How does a binder grip a surface where charged and greasy groups lie side by side? This site on a YcgN family cysteine cluster protein, from a Deltaproteobacteria bacterium, is made mostly of loops and strands, and it mixes acidic and basic side chains with valines, prolines and a phenylalanine. Covering the nonpolar groups is favorable, but a polar group that loses its water needs a new partner.

The target sequence: MNHKTITKTTGKPFWEKKKLHEMSEEEWESLCDGCSKCCLHKVESEDTGDVHYTSLACKLLDLGTCQCTDYAQRHQKVPDCVKLTPKRIGEFKFLPETCAYRIISEKKSLPAWHPLQSGSPKTVHDEGISVMRFAKHPDQDDVIEHHLIDL

The starting binder, a nanobody of 125 residues: QVQLVESGGGSVQAGGSLRLSCAASGRPVSDYSMAWFRQAPGKERENVAVIIKRGGSTYYAESVKGRFTISRDNAKNTVYLQMNSLKPEDTAVYYCAAKTVRYFSATLPAAYKYWGQGTQVTVSS

Folding the sequences together gives this model.
Amino acid sequence: MNHKTITKTTGKPFWEKKKLHEMSEEEWESLCDGCSKCCLHKVESEDTGDVHYTSLACKLLDLGTCQCTDYAQRHQKVPDCVKLTPKRIGEFKFLPETCAYRIISEKKSLPAWHPLQSGSPKTVHDEGISVMRFAKHPDQDDVIEHHLIDL
Amino acid sequence: QVQLVESGGGSVQAGGSLRLSCAASGRPVSDYSMAWFRQAPGKERENVAVIIKRGGSTYYAESVKGRFTISRDNAKNTVYLQMNSLKPEDTAVYYCAAKTVRYFSATLPAAYKYWGQGTQVTVSS
Repeated sequence: MNHKTITKTTGKPFWEKKKLHEMSEEEWESLCDGCSKCCLHKVESEDTGDVHYTSLACKLLDLGTCQCTDYAQRHQKVPDCVKLTPKRIGEFKFLPETCAYRIISEKKSLPAWHPLQSGSPKTVHDEGISVMRFAKHPDQDDVIEHHLIDL
Repeated sequence: QVQLVESGGGSVQAGGSLRLSCAASGRPVSDYSMAWFRQAPGKERENVAVIIKRGGSTYYAESVKGRFTISRDNAKNTVYLQMNSLKPEDTAVYYCAAKTVRYFSATLPAAYKYWGQGTQVTVSS
């Protein structure tokens, strides 16, 4: 059985052909690049409503792998966990500019480091996109406003 | 600035009930997401329940789900924690806390700016 290992430019991939609501669950889940920026704790400015990210990560995030340690139960254990659905994409302007769900919703192309483009789950980490090199879990004495970052 | 004062703590036998009150002053409780946290001796402070500002959606820690109920009475500017079917492991100092962020960090103590002084709950076997 002959299989091609790369996507050719003459055949458009599903993320360039389908609207978000037309994607299968498998296609939808495959858009996640594994960066784990959405797993960072966030602060909404009282004055402006702007969302600011912190270096403090969700308790369920494995910092060594950037993977959720309990993906199936994440919404039950972490009420702040973002539940992304095609119907709610317009609500997620606070998502990082590198997030595939935001990129596709804004009708932009996936970047070359995205696993669907590169063929590797490692490129998001190697290119410094993921939280792997800076995130920490909160300590009891942490004050969230002291951990603000620019993504 | 909002000031928070807890009351209603005390000693109770396992299986019993208590209702904690968090009286707020200075600002309406409706302007805040409100939470109850607890801290047992030698343990870290943990979230027990959250009530989100405005819409009133609630969240409960798995260890208390089905037994505890958080509620808000805007007319009395007070948040309650109704605790039923109490167990010895519920023994802790209970704190009321408030934050303005509606959708983020609801269970993280670091996200809450305003705290009460705490009220002791002791459940004997």

Both the structures and the changes in binding come from a computational model that judges predicted interfaces, and neither is measured. Numbering runs sequentially along each chain and follows no antibody scheme.

At the start, most contacts come from the binder's CDR3 loop, between T100 and A110. Binder Y59 in CDR2 meets target K77 and P79, while the binder's framework residues E44 and R45 reach target Q140. Each trial mutates the current lead, meaning the best design so far, and is compared with it.

Trial 1 pairs T to K at position 100 with A to F at position 106. Introduced into the binder, these mutations improve its predicted affinity. Binder A106 offers only a backbone hydrogen bond to target D80, whereas F106 keeps that bond and also rests against target P79 and D80. Binder K100 lies against target E46, as the threonine does. An aromatic ring suits a proline neighbor and a positive charge suits a glutamate, so either mutation could be responsible. Both are carried forward in the current lead.

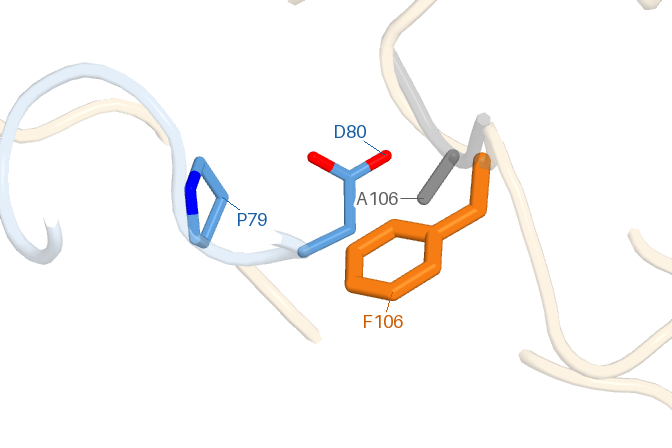
A to F at binder position 106 beside target P79 and D80, with the old side chain in gray, the new one in orange and target residues in blue. In every panel, a dashed line is a polar contact in that particular model; some don't hold up in repeat predictions, and the text doesn't count them.

Trial 2 is S to K at position 105. With this mutation, the binder is predicted to bind the target far less tightly. In the current lead, S105 hydrogen bonds to target H41, and its backbone bonds to target D80. The lysine variant cannot be placed on the target with confidence, so its contacts are unknown. A long, charged chain plausibly cannot fit where a small hydroxyl does.

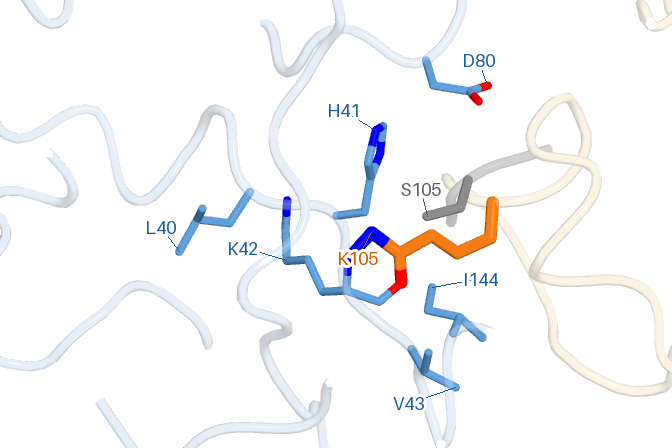
S to K at binder position 105, among target residues including H41, K42 and D80.

Trial 3 is R in place of leucine, or L to R at position 108, which in the model makes the design a much poorer binder than the current lead. Binder L108 lies against target H41 and P138, whose rings offer good surfaces for a branched hydrocarbon. No reliable arrangement emerges for arginine. The likely difficulty is that a charge is costly to remove from water at a largely nonpolar contact.

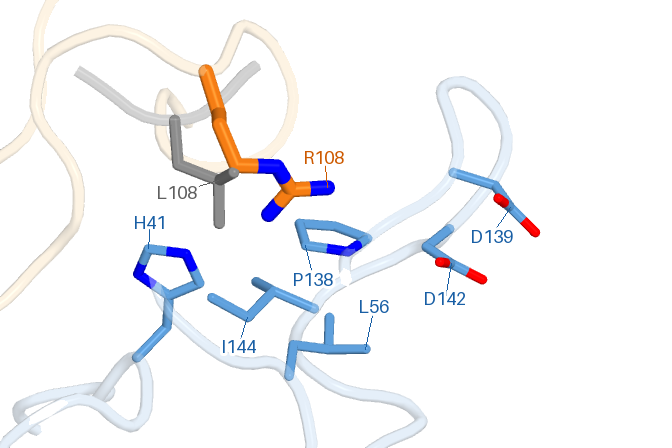
L to R at binder position 108, with target H41, P138, D139 and D142.

Trial 4 combines F to L at position 104 with A to R at position 110. In this variant, the binder's computed hold on the target is far weaker. Binder F104 normally touches target K42, E44, V51 and F94, while binder A110 sits against target D142 and shares a backbone hydrogen bond with target I144. The variant's placement is uncertain. Losing the ring, enlarging the alanine or both could explain the result.

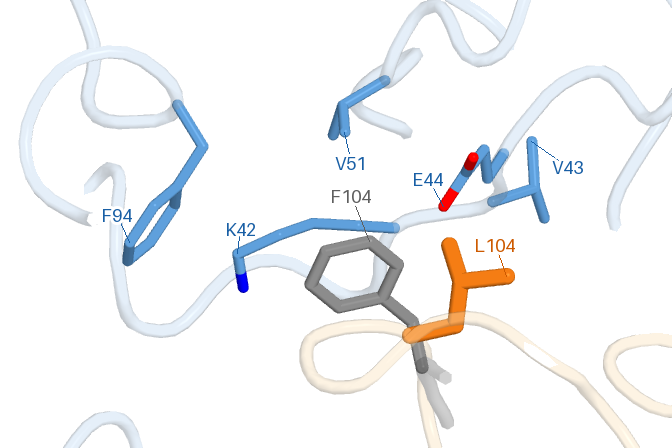
F to L at binder position 104, with target K42, E44, V51 and F94.

In trial 5, the sequence containing S to Q at position 105 is expected to bind the target much more loosely. Glutamine can form hydrogen bonds, but the model gives no dependable picture of it replacing the serine's bond to target H41. Its polar group lies farther from the backbone, which suggests that reach matters as well as polarity.

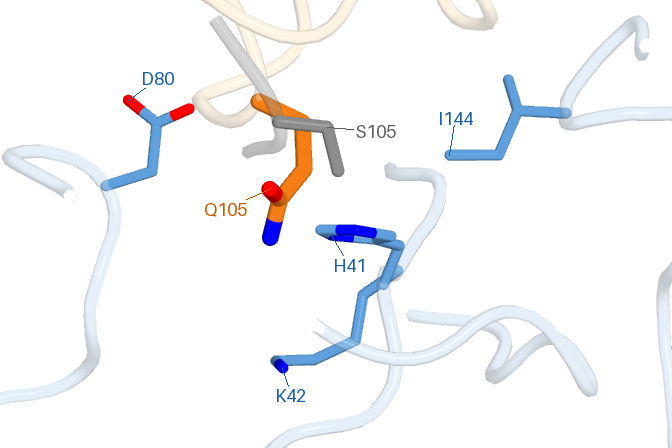
S to Q at binder position 105, with target H41, K42, D80 and I144.

Trial 6 introduces S to G at position 105, and predicted affinity is compromised. The glycine only grazes target D80, and the hydrogen bonds to target H41 and D80 are gone. Crowding cannot explain a loss when the side chain is removed, so the hydroxyl itself seems useful. Glycine's flexibility may also loosen the loop, which would account for the missing backbone bond.

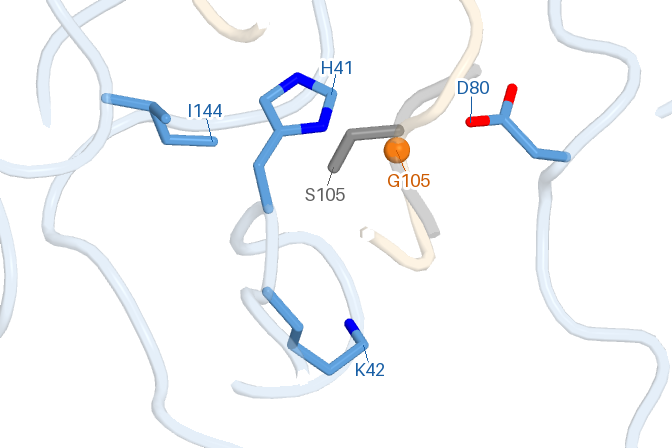
S to G at binder position 105, with target H41, K42, D80 and I144.

Trial 7 is S to N at position 105, and with it the modelled binder holds the target far less tightly. No trustworthy geometry replaces the serine's contacts with target H41 and D80. Asparagine is shorter than glutamine, yet even its amide may be too bulky for this space.

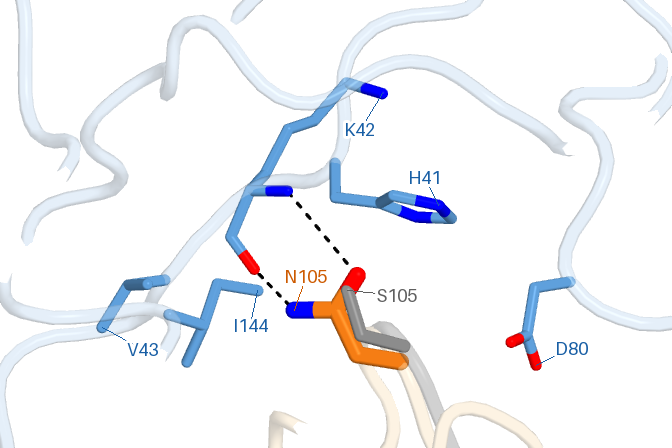
S to N at binder position 105, near target H41, K42, V43 and D80.

Trial 8, A to E at position 110, yields a much poorer predicted binder than the current lead. The alanine sits against target D142, with its backbone bonded to target I144, but the glutamate variant has no well-defined position. Placing one carboxylate beside another invites repulsion, and extra bulk could also keep the backbones apart.

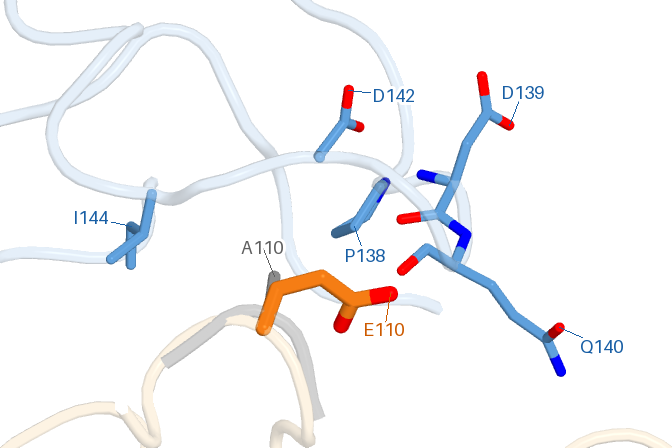
A to E at binder position 110, near target D139, Q140, D142 and I144.

Trial 9 is A to P at position 110. In this variant, the binder's predicted grip is far weaker. The model cannot settle on a complex, but general chemistry suggests a reason. Proline lacks a backbone amide hydrogen and restricts the shape of the chain, and either property could disrupt the alanine's backbone pairing with target I144.

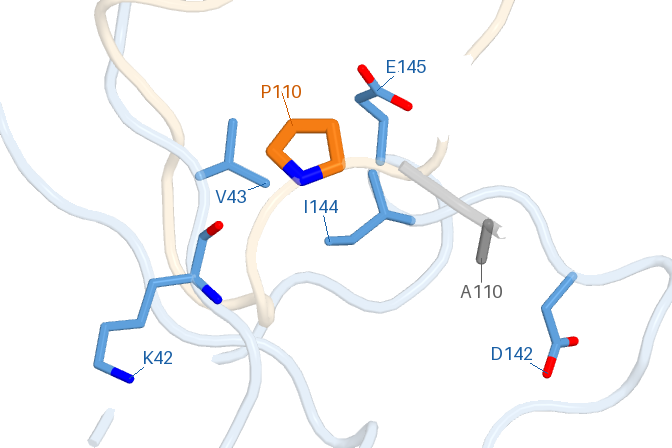
A to P at binder position 110, with the variant laid onto the earlier design's pose near target D142, I144 and E145.

In trial 10, the sequence containing Y to F at position 59 is computed to bind with about the same tightness. Both rings rest on target P79, which suggests that the tyrosine hydroxyl adds little in the current lead. Elsewhere, binder Y103 gains contact with target E44, and binder F106 loses its backbone bond to target D80. These shifts may offset each other. The current lead keeps Y59.

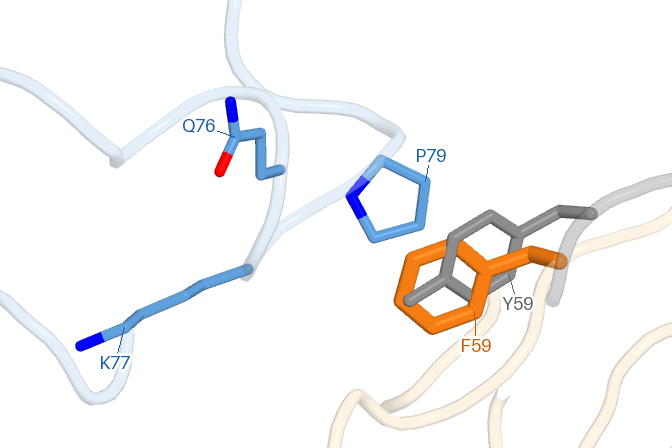
Y to F at binder position 59, with target Q76, K77 and P79.

Trial 11 introduces S to R at position 105, which severely compromises predicted affinity. One might expect arginine to pair with target D80, but no credible complex supports that idea. The serine meets D80 through its backbone and also bonds to target H41. A nearby opposite charge probably cannot compensate for a side chain too large to preserve this arrangement.

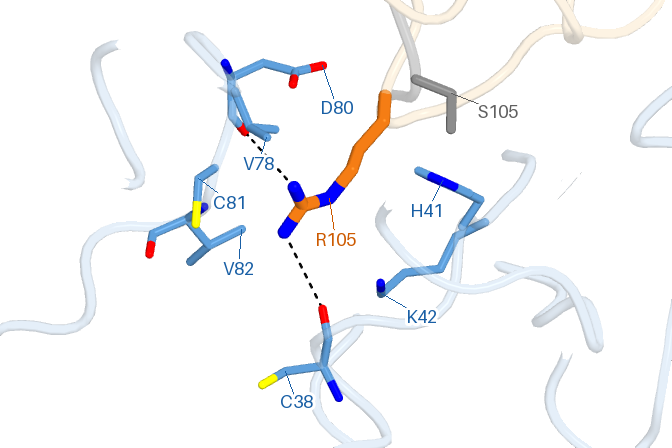
S to R at binder position 105, among target residues including H41, K42, D80 and V82.

Trial 12 combines Y to W at position 59 with L to W at position 108. With both mutations, the binder is expected to bind much less tightly. The original residues lie against target P79 and against target H41 and P138, respectively, and where the tryptophans would sit is unresolved. A larger ring may crowd either contact, but the pair does not tell us which.

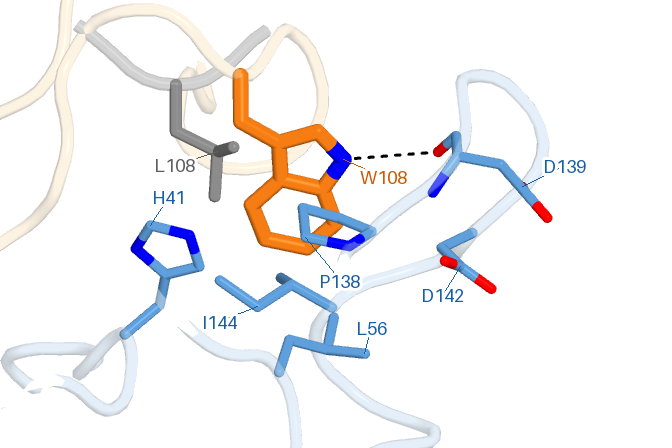
L to W at binder position 108, with target H41, L56, P138 and I144.

Trial 13 pairs Y to W at position 59 with F to Y at position 104, making a poorer predicted binder than the current lead. Neither new side chain can be located reliably. Tyrosine would bring a hydroxyl to a ring that touches nonpolar target V51 and F94, and tryptophan might fit less well on target P79. Because W59 is never tried alone, its share of the loss remains unknown.

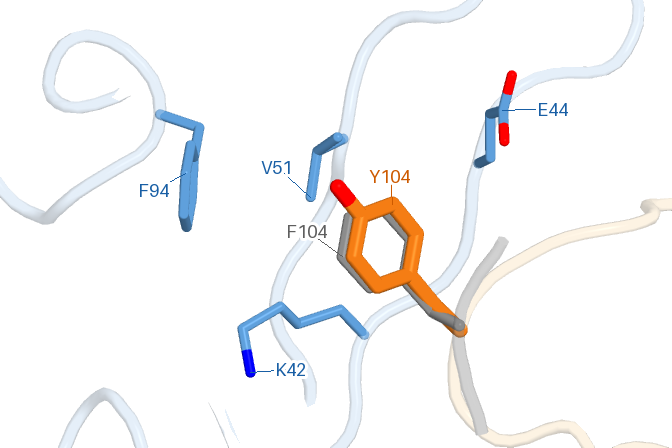
F to Y at binder position 104, with target K42, E44, V51 and F94.

In trial 14, the sequence containing S to Y at position 105 is predicted to bind far more loosely. Its binding geometry is uncertain. Tyrosine retains a hydroxyl but carries it at the far end of a rigid ring, where it is unlikely to reproduce the serine's bond to target H41. Sharing a functional group does not make two residues interchangeable.

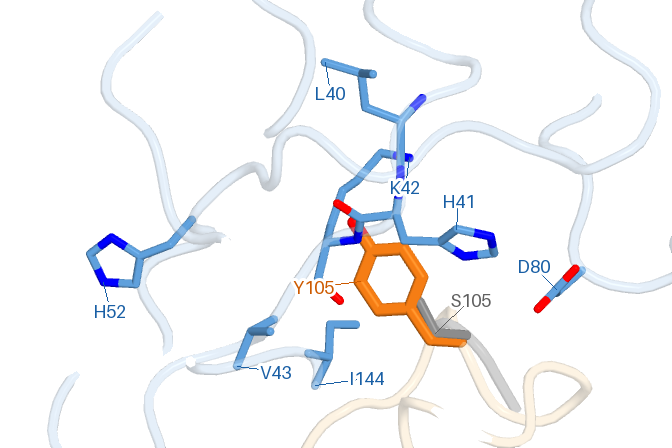
S to Y at binder position 105, with the variant laid onto the earlier design's pose near target H41, K42, H52 and D80.

Trial 15 is F to E at position 104, and in this variant the binder's modelled hold is weaker. The phenylalanine spans target K42, E44, V51 and F94, while the glutamate finds no convincing placement. Although target K42 could attract an acid, the mutation gives up a broad nonpolar face and brings a like charge toward target E44. Those costs probably dominate.

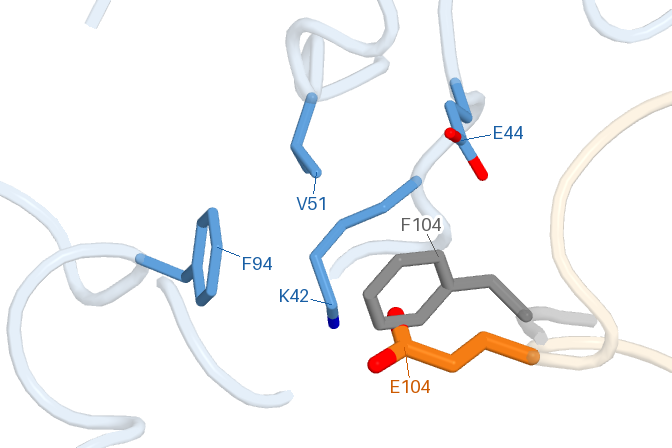
F to E at binder position 104, with target K42, E44, V51 and F94.

Trial 16 introduces V to M at position 101, and predicted affinity improves. In the current lead the valine only brushes target V43 and E44, whereas methionine settles against both. Its longer, flexible side chain seems to close a gap along this target strand without adding a charge. M101 is carried forward.

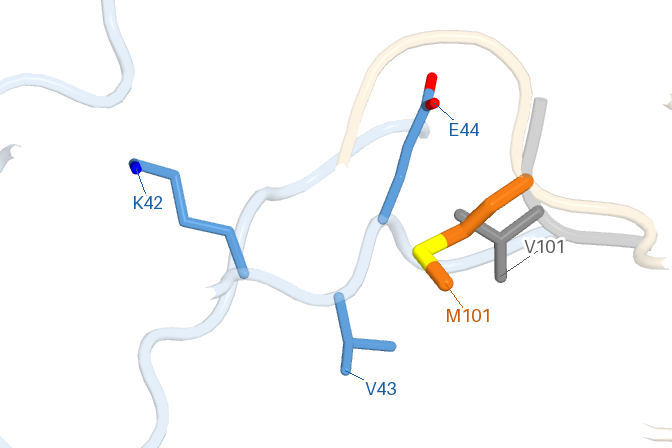
V to M at binder position 101, with target K42, V43 and E44.

Trial 17 is K to S at position 99. With this mutation, the binder is predicted to bind more tightly. Neither residue makes steady contact with the target, so the effect appears to be indirect. Binder K100 gains a salt bridge with target E46, and the backbones of binder Y103 and F104 gain hydrogen bonds to target E44. A smaller residue near the base of CDR3 may let the loop seat better, though the contacts do not show how. S99 joins the current lead.

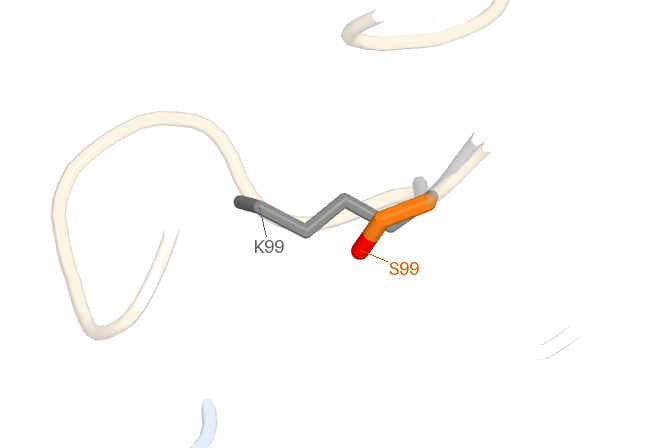
K to S at binder position 99, with no target residue close enough to be drawn.

Trial 18 combines K to T at position 100 with M to G at position 101. Relative to the current lead, the result is a poorer binder in the model. Binder T100 still touches target E46, but a hydrogen bond replaces the salt bridge. Binder G101 loses the methionine's contact with target V43 and scarcely reaches target E44. Either loss could matter, as could added flexibility, and neither mutation is kept.

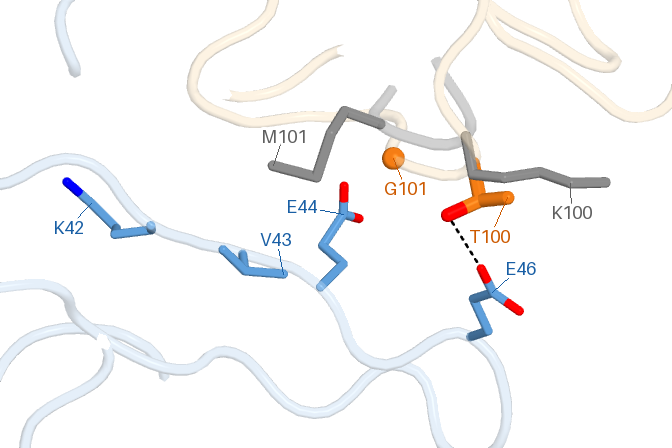
K to T at binder position 100 and M to G at position 101, with target K42, V43, E44 and E46.

The best design is therefore the one from trial 17. It carries K to S at position 99, T to K at position 100, V to M at position 101 and A to F at position 106. It is predicted to bind far better than the starting design, with moderate confidence in the modelled interface.

Its sequence: QVQLVESGGGSVQAGGSLRLSCAASGRPVSDYSMAWFRQAPGKERENVAVIIKRGGSTYYAESVKGRFTISRDNAKNTVYLQMNSLKPEDTAVYYCAASKMRYFSFTLPAAYKYWGQGTQVTVSS

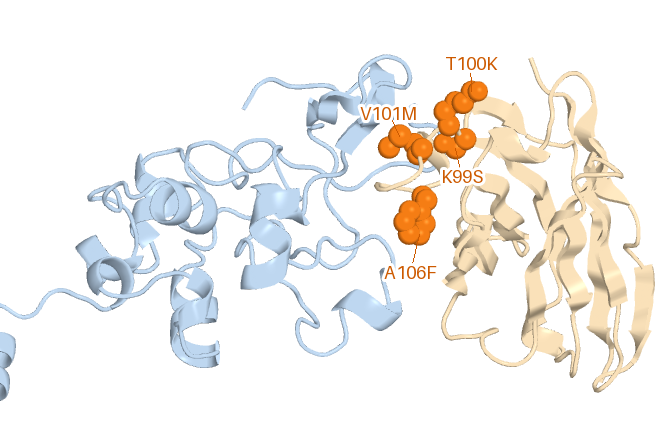
The whole final complex, with the target in pale blue, the binder in pale orange and the side chains that differ from the start as orange spheres.

For this target, the predictions favor a CDR3 that combines backbone hydrogen bonds with closely fitted side chains. At binder position 105 they favor serine, bonded to target H41 and D80, over every replacement tried. They also favor phenylalanine at 104 against target V51 and F94, leucine at 108 against target H41 and P138, and alanine at 110, where the backbone pairs with target I144.

Around that core, the predictions favor methionine at binder position 101 to reach target V43 and E44, and a small serine at 99 behind the contacts. Lysine at 100 facing target E46 and phenylalanine at 106 on target P79 are favored as a pair, with their separate contributions unresolved. Tyrosine and phenylalanine serve about equally at binder position 59. The changes to avoid are enlarging or removing the side chain at 105, putting an acid at 104 or arginine at 108, and placing glutamate or proline at 110.